Design review: a minibinder for a phage integrase SAM-like domain

The target is a phage integrase SAM-like domain-containing protein from Bacillaceae, and the sequence shown may be a single domain of it. The site is a largely helical surface where arginines and threonines lie among a few hydrophobic side chains.

Target sequence: MRKGTRKHGRVTAARKITESFTMTEMFERFMWFKNSEGLAPRTNEEYQLHFQWLLDFLAQDLSKEQMTLDVFLEWIDFMLNDKGLQPTTVNIRVRTIRAFLRWCYLEKLIDEPVHERFKPMKRSIY

Starting design, an 87-residue minibinder: DEEMRRVLRRLASFFEDDDGVFEDLYAAIAGGDLEALKMYASMLAGNDEFTENDYQNFLSVALKSGMYEAAETLRRRFAEQVAAEAQ

The two are predicted to dock like this:
């Protein structure tokens, strides 16, 4: 299978400028990138699982315009309050998704550094 | 202490963000959060599964840090997981 976009689709320059990847397509490219760095198989599976849990919450794929701060804040609230996950579990899932979003921004797949606008929760105990 | 700095640097490199990672790992140990600890173990060692050895390493960190109540909680939760898997 050939990598990259279809050359024989005869997409005009105007259509190429407006086309963008969906979040799932971005994640597939992110995983290709991480695998080229020698990511261990179990760590690959954990990334896939974390991303799938995000998709399960959303119940749909997202365009780059839909990858907003509010979406990720709602996701965090869902994990804490609806699923009742421990804050430490929520935080590691958040760090995983922030790493993905950071990569998306650096690769210019999204226009804003959404990953900088939310952080793992700070623990106030201990 | 130097081992702990090595762990922090590896996690920070993996996440490309070191803000609070060590505190989060410590909190996961203290709370006996096996789900979070499995992910940390995967990132640190590339292990295919969360083993008794991984548990003993985290327990050792808790004990060396004086987190005795957390160490007992971690012992109990791991024992409960082992018992549940044996059924």
């Amino acid at each position: 299978m050939r990598k990259g976009t279809r050359k024989h689709g005869r997409v005009t320059a105007a259509r190429k400028i407006t086309e963008s990847f969906t979040m799932t397509e971005m994640f597939e490219r992110f995983m290709w990138f991480k695998n080229s760095e020698g990511l261990a198989p179990r760590t690959n599976e954990e990334y896939q699982l974390h991303f799938q849990w995000l998709l399960d919450f959303l119940a749909q794929d997202l365009s780059k315009e839909q990858m907003t701060l509010d979406v990720f804040l709602e996701w965090i609230d869902f994990m804490l309050n609806d699923k009742g996950l421990q804050p430490t579990t929520v935080n590691i899932r958040v760090r995983t998704i922030r790493a993905f979003l950071r990569w998306c921004y650096l690769e210019k797949l999204i226009d804003e550094p959404v990953h900088e606008r939310f952080k793992p929760m700070k623990r106030s105990i201990y | 202490d130097e081992e702990m700095r090595r762990v922090l640097r590896r996690l920070a490199s993996f996440f490309e963000d070191d803000d609070g990672v060590f505190e989060d790992l410590y909190a996961a140990i203290a709370g006996g959060d096996l789900e979070a600890l499995k992910m940390y173990a995967s990132m640190l060692a590339g292990n295919d599964e969360f083993t008794e050895n991984d548990y003993q390493n985290f327990l050792s960190v808790a004990l060396k840090s004086g987190m005795y109540e957390a160490a007992e909680t971690l012992r109990r939760r791991f024992a409960e997981q082992v018992a549940a898997e044996a059924q």

All structures here, and every gain or loss in binding, are computational estimates rather than measurements.

The starting binder meets the target mainly through helices 2 and 3 and the loop between them. Its D24 and E35 form salt bridges with target R95 and R93 respectively, and its D33 hydrogen-bonds to target T88 and T89. Binder F15, M39 and Y40 gather around target I92. Each variant is made from the best design so far and compared with it.

1. With D33->A and E35->T, the binder is predicted to end up binding far worse. Binder D33, in the loop before helix 3, hydrogen-bonds to target T88 and T89, including the T89 backbone, while binder E35 on helix 3 pairs with target R93. Alanine cannot make those side-chain bonds, and threonine is short and uncharged. The variant has no reliable pose, so the loss of these anchors is an inferred cause.

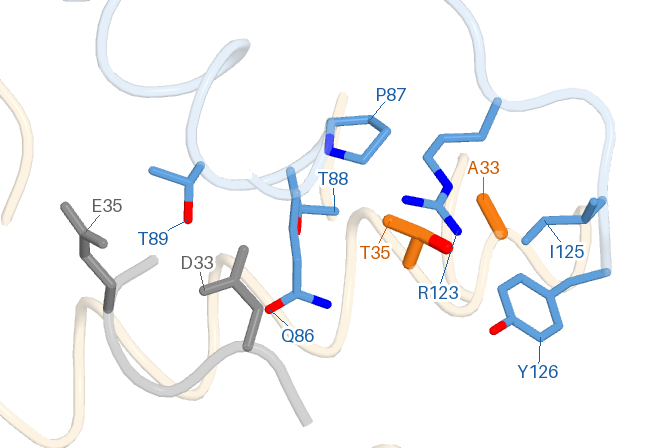
D33->A and E35->T overlaid on the earlier pose near target Q86, T88 and T89, with old side chains gray, new ones orange and target residues blue. These views use one predicted model apiece and draw its polar contacts as dashes; the description keeps to bonds found in a majority of the models.

2. Carrying D17->E and D24->R, the binder is expected to bind the target far less readily. Binder D24 on helix 2 hydrogen-bonds to target N91 and pairs with R95, so an arginine here would face a like charge. The loop replacement keeps the charge that binder D17 offers target R98. The reversal seems the likelier problem, but the variant cannot be placed with confidence.

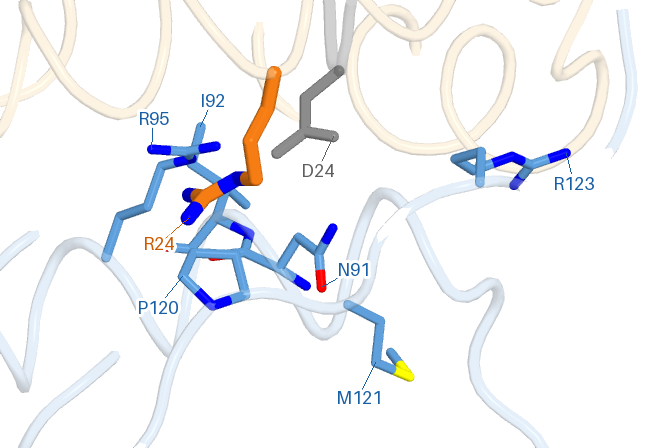
D24->R overlaid on the earlier pose, with target N91, I92 and R95.

3. Combining A27->R and M43->Y yields a binder modelled to grip the target far less firmly. Binder A27 on helix 2 only grazes target T88, as M43 on helix 3 does target T43 and T96. No dependable pose emerges, and such light contacts do not explain the loss, though the larger side chains may crowd the interface.

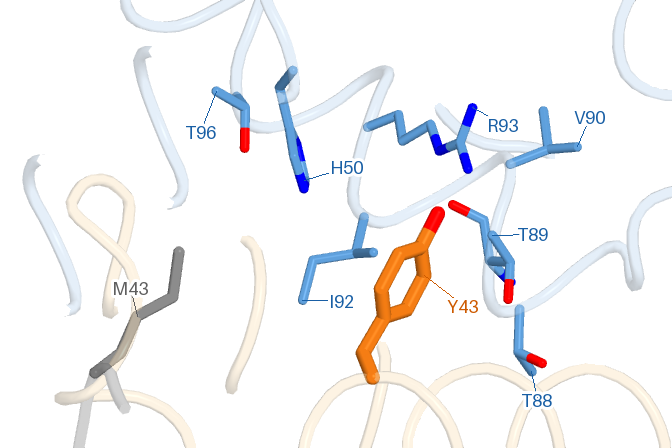
M43->Y overlaid on the earlier pose, with target H50, I92, R93 and T96.

4. As for E35->Q and A36->R, predicted binding ends up far worse. On binder helix 3, glutamine removes the charge that pairs with target R93, and arginine replaces a small alanine resting against target T88. Extra bulk and positive charge probably suit this basic patch poorly, although the variant's placement is uncertain.

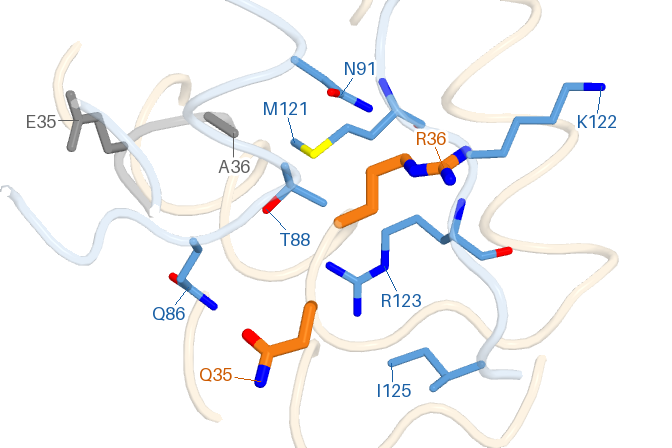
A36->R and E35->Q overlaid on the earlier pose, with target Q86, T88 and N91.

5. With M39->E and N57->S, the binder is now predicted to bind more readily. Binder M39 on helix 3 lies against target H50 and I92. The glutamate instead hydrogen-bonds to H50 and forms a salt bridge with target R93. These bonds appear to outweigh both the nearby negative charge of target E46 and the packing lost by binder F14 and F15. Binder position 57, on helix 4, has no lasting contact in either form, which points to E39 without isolating it. Both replacements are carried forward.

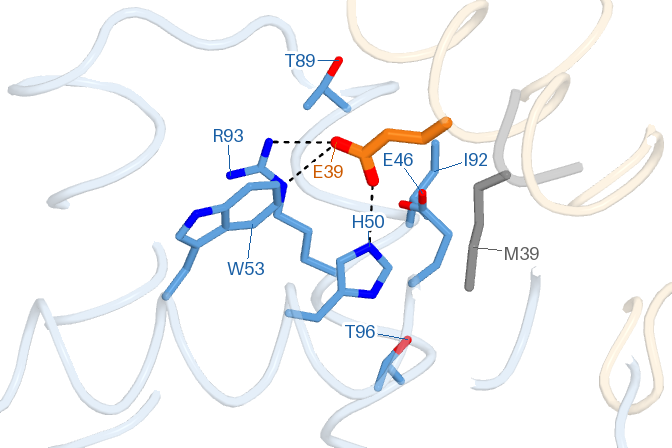
M39->E with target E46, H50, I92 and R93.

6. Together, G20->D, S42->N and A84->E yield a binder computed to grip more firmly than the best design so far. On binder helix 2, D20 trades the glycine's backbone hydrogen bond to target R95 for a salt bridge with target K122. On helix 3, N42 keeps the serine's packing against target E46 and adds a hydrogen bond. On helix 5, E84 pairs with target R42, where alanine had no steady contact. Binder G31 also gains a backbone bond to target Q86, while binder E16 and Q81 lose their links to target K34 and R42. Any of the new polar pairings could contribute, and all three replacements are kept.

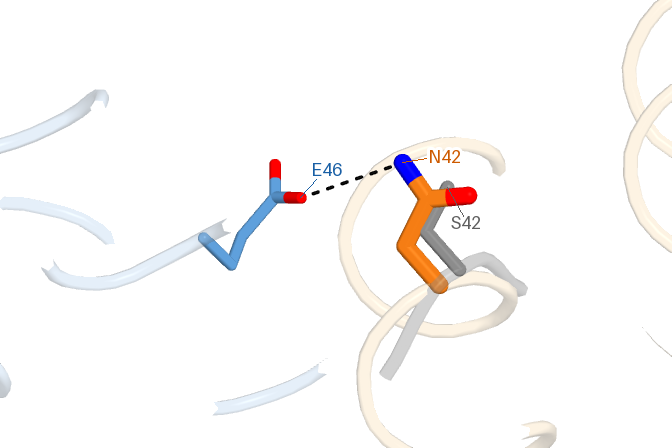
S42->N with target E46.

7. With A27->P and A30->K, the binder ends up with better predicted binding. Both sit on binder helix 2, where the alanines make little or no contact. The proline ring now rests on target R123 and the lysine lies against target Y126, plausibly helping by extending the interface onto the target's C-terminal loop. Binder E16 regains its salt bridge with target K34, and D17 settles against target R95, while binder D20 loses target K122 and V21 draws back from R95. Both replacements are carried forward.

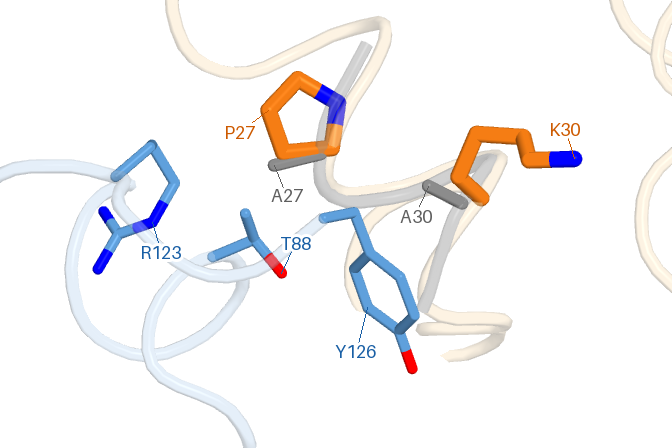
A27->P and A30->K with target T88, R123 and Y126.

8. Given V21->I and P27->L, the binder is expected to bind less readily. On binder helix 2, I21 packs against target R95, which valine only brushes, and L27 reaches target Y126 as well as R123. However, binder K30 loses Y126 and D17 loses R95. The larger side chains may simply displace useful contacts made by their neighbors.

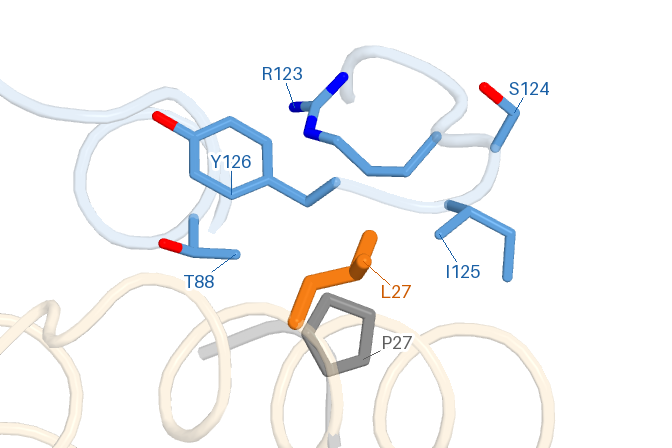
P27->L with target T88, R123 and Y126.

9. Pairing F14->L with V21->I yields a far weaker modelled grip. Binder position 14, on helix 1, has no steady target contact before or after, and I21 again meets target R95. Binder D18 and D19 gain salt bridges with target R102 and R98, but binder D24, K30 and G31 lose contact with target T88, Y126 and Q86 respectively. This suggests an unfavorable shift of helix 2.

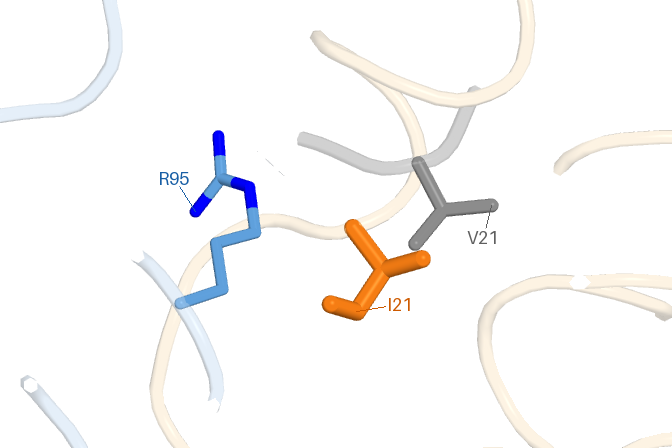
V21->I with target R95.

10. As for E16->R and E35->D, the binder is predicted to bind far worse. Binder E16, in a loop, pairs with target K34 while lying near target E37, and arginine reverses its charge. Aspartate at binder position 35 keeps the charge but has less reach toward target R93. Either could matter, and there is no trustworthy pose to separate them.

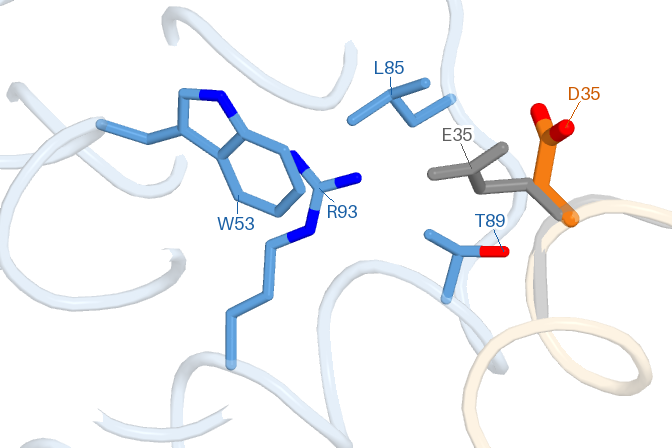
E35->D with target W53, T89 and R93.

11. With V21->I and T51->D, the binder is computed to bind far less readily. Binder I21 again packs against target R95, while loop position 51 makes no steady contact as either residue. Binder K30 loses target Y126, as in the other variants containing I21. That recurrence casts suspicion on the isoleucine, but the contacts do not explain so large a drop.

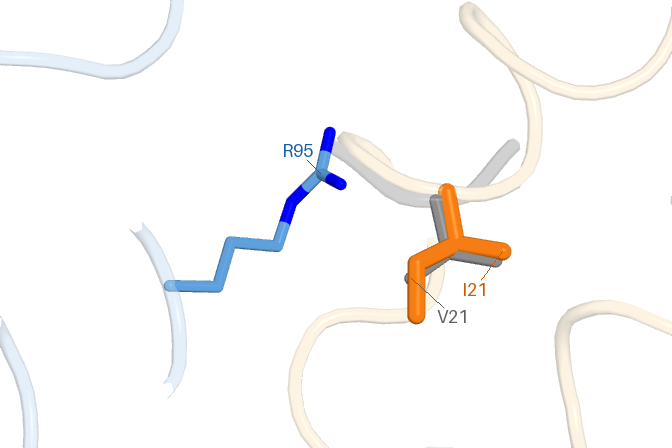
V21->I beside target R95.

12. Combining D33->Y and E35->D yields a binder expected to grip far less firmly. Binder D33 offers a compact carboxylate to target T88 and T89, an arrangement that a bulky tyrosine is unlikely to reproduce. Shortening binder E35 may also strain its salt bridge with target R93. The bound arrangement is too uncertain to confirm either idea.

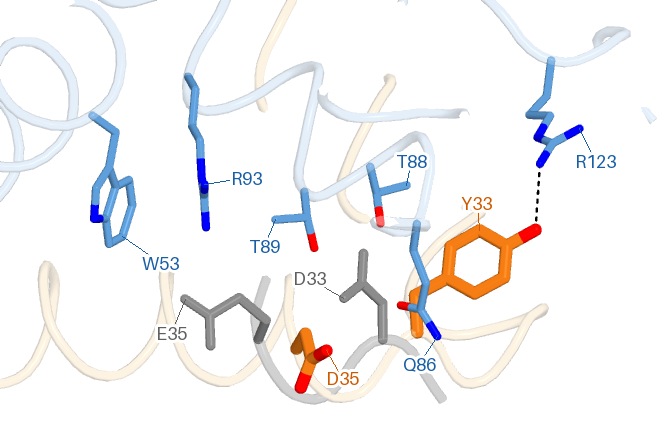
D33->Y and E35->D with target Q86, T88, T89 and R93.

13. With E16->R and E84->D, predicted binding ends up far worse. Binder R16 loses the salt bridge to target K34 and only skims target E37, despite their opposite charges. Binder D84 no longer holds target R42, presumably because it is shorter. A new salt bridge between binder D18 and target R102 apparently cannot compensate.

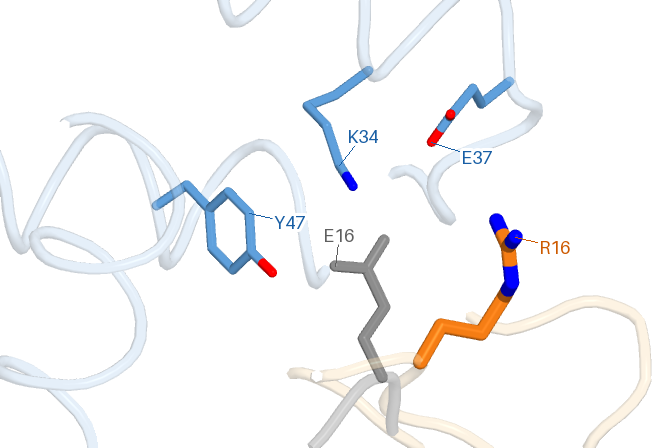
E16->R with target K34, E37 and Y47.

14. Carrying D17->F and M43->F, the binder is modelled to bind far less readily. Binder D17 lies against target R95, and binder M43 against target T43 and E46. Rigid aromatic rings may fit poorly where a small acid and a flexible chain meet these polar residues, though no reliable pose shows where the rings go.

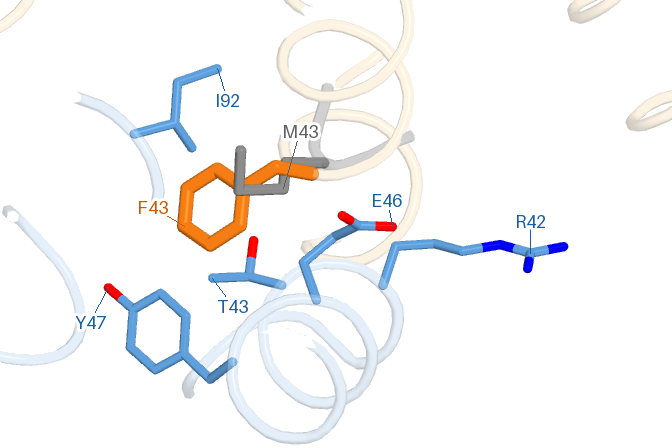
M43->F overlaid on the earlier pose, with target T43, E46 and Y47.

15. Together, F14->L, E23->D and N53->S yield a far weaker predicted grip. Binder E23 on helix 2 just brushes target R123, while binder F14 and N53, on helices 1 and 4, have no steady contact. The variant has no convincing pose, and the old contacts offer no explanation. Both variants with L14 fare badly, so the phenylalanine might support the binder's own fold.

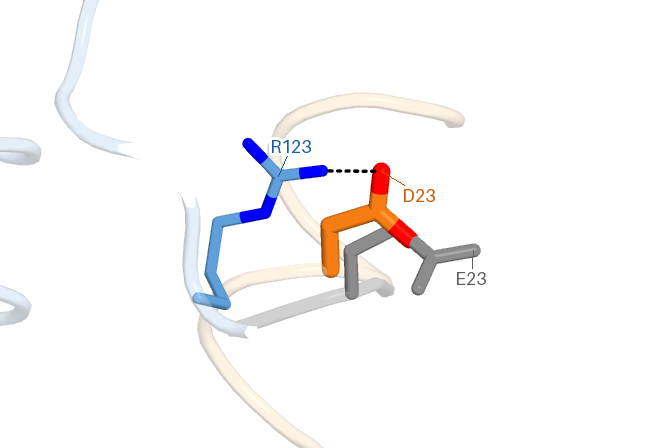
E23->D with target R123.

16. As for E16->Q and D24->Y, the binder is expected to end up binding far worse. The replacements remove the charges that pair with target K34 and R95. Tyrosine also puts a large ring where binder D24 fits against target T88 and N91. The new contacts are unresolved, but the result is consistent with a need for a small acid at binder position 24.

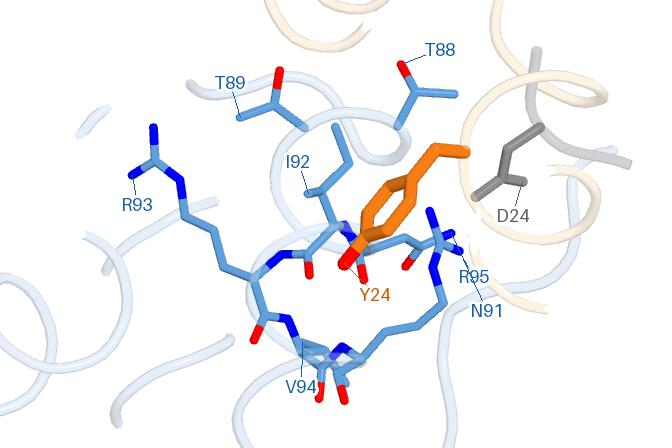
D24->Y overlaid on the earlier pose, with target T88, N91 and R95.

17. With D17->P and K30->E, the binder is now predicted to bind far less readily. Binder P17 gives up the contact with target R95, E30 gives up target Y126, and neighboring G31 loses its backbone bond to target Q86. Binder D19 engages R95 instead. Proline may reshape the loop, and glutamate is probably a poorer partner than lysine for an aromatic ring.

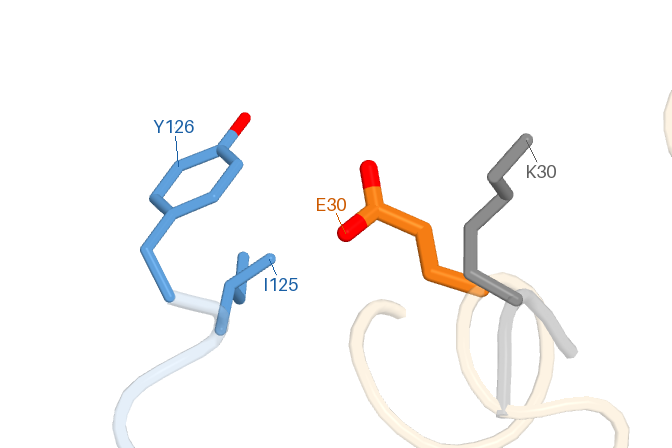
K30->E with target I125 and Y126.

18. Pairing E16->W with K30->F yields a binder computed to grip far less firmly. Tryptophan cannot keep the salt bridge from binder position 16 to target K34. Phenylalanine could in principle take over the lysine's packing on target Y126, but the variant cannot be positioned well enough to tell.

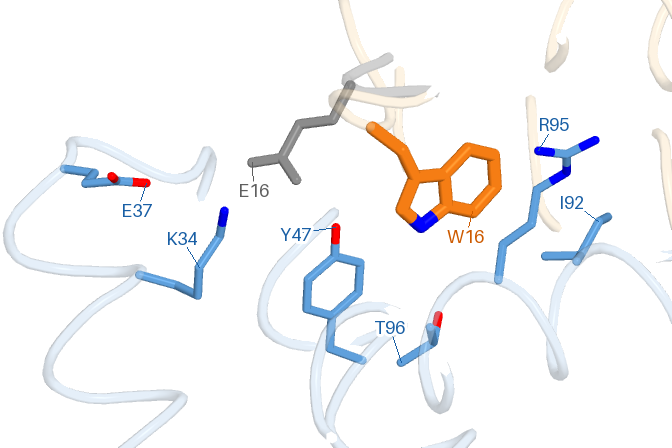
E16->W with target K34, E37, Y47 and R95.

The best design overall is variant 7, which is predicted to bind far better than the start and has a confidently modelled interface. It carries G20->D, A27->P, A30->K, M39->E, S42->N, N57->S and A84->E.

Final sequence: DEEMRRVLRRLASFFEDDDDVFEDLYPAIKGGDLEALKEYANMLAGNDEFTENDYQSFLSVALKSGMYEAAETLRRRFAEQVAEEAQ

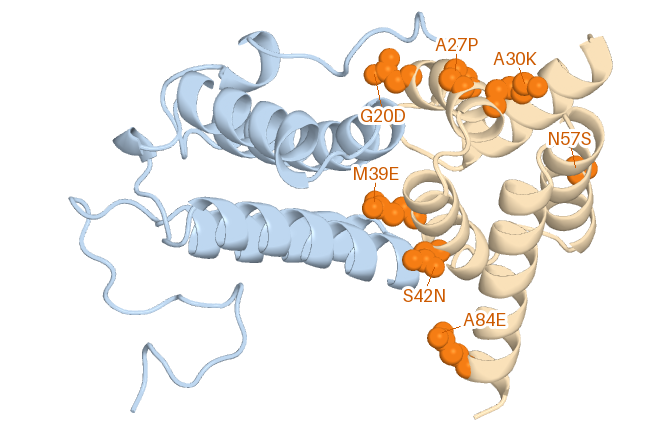
The whole final complex, with the target pale blue, the binder pale orange and side chains that differ from the start as orange spheres.

Because every variant combines replacements, preferences at single positions are inferences. At the center of the interface, the predictions favor binder acids of the right length: aspartate at 24 for target N91 and R95, aspartate at 33 for target T88 and T89, and glutamates at 35 and 39 for target R93, the latter also bonding to H50. Small binder alanines at 28 and 36 sit against target T88, Y40 covers target I92, and flexible M43 rests on target T43 and E46.

Around that center, they favor binder glutamates at 16 and 84 for target K34 and R42, a neutral hydrogen-bonding asparagine at 42 for target E46, and proline at 27 with lysine at 30 for target R123 and Y126. They disfavor variants that neutralize, reverse or shorten the binder's contacting acids, add bulk at 21, 36 or 43, replace F14 with leucine, or give up the packing between binder K30 and target Y126.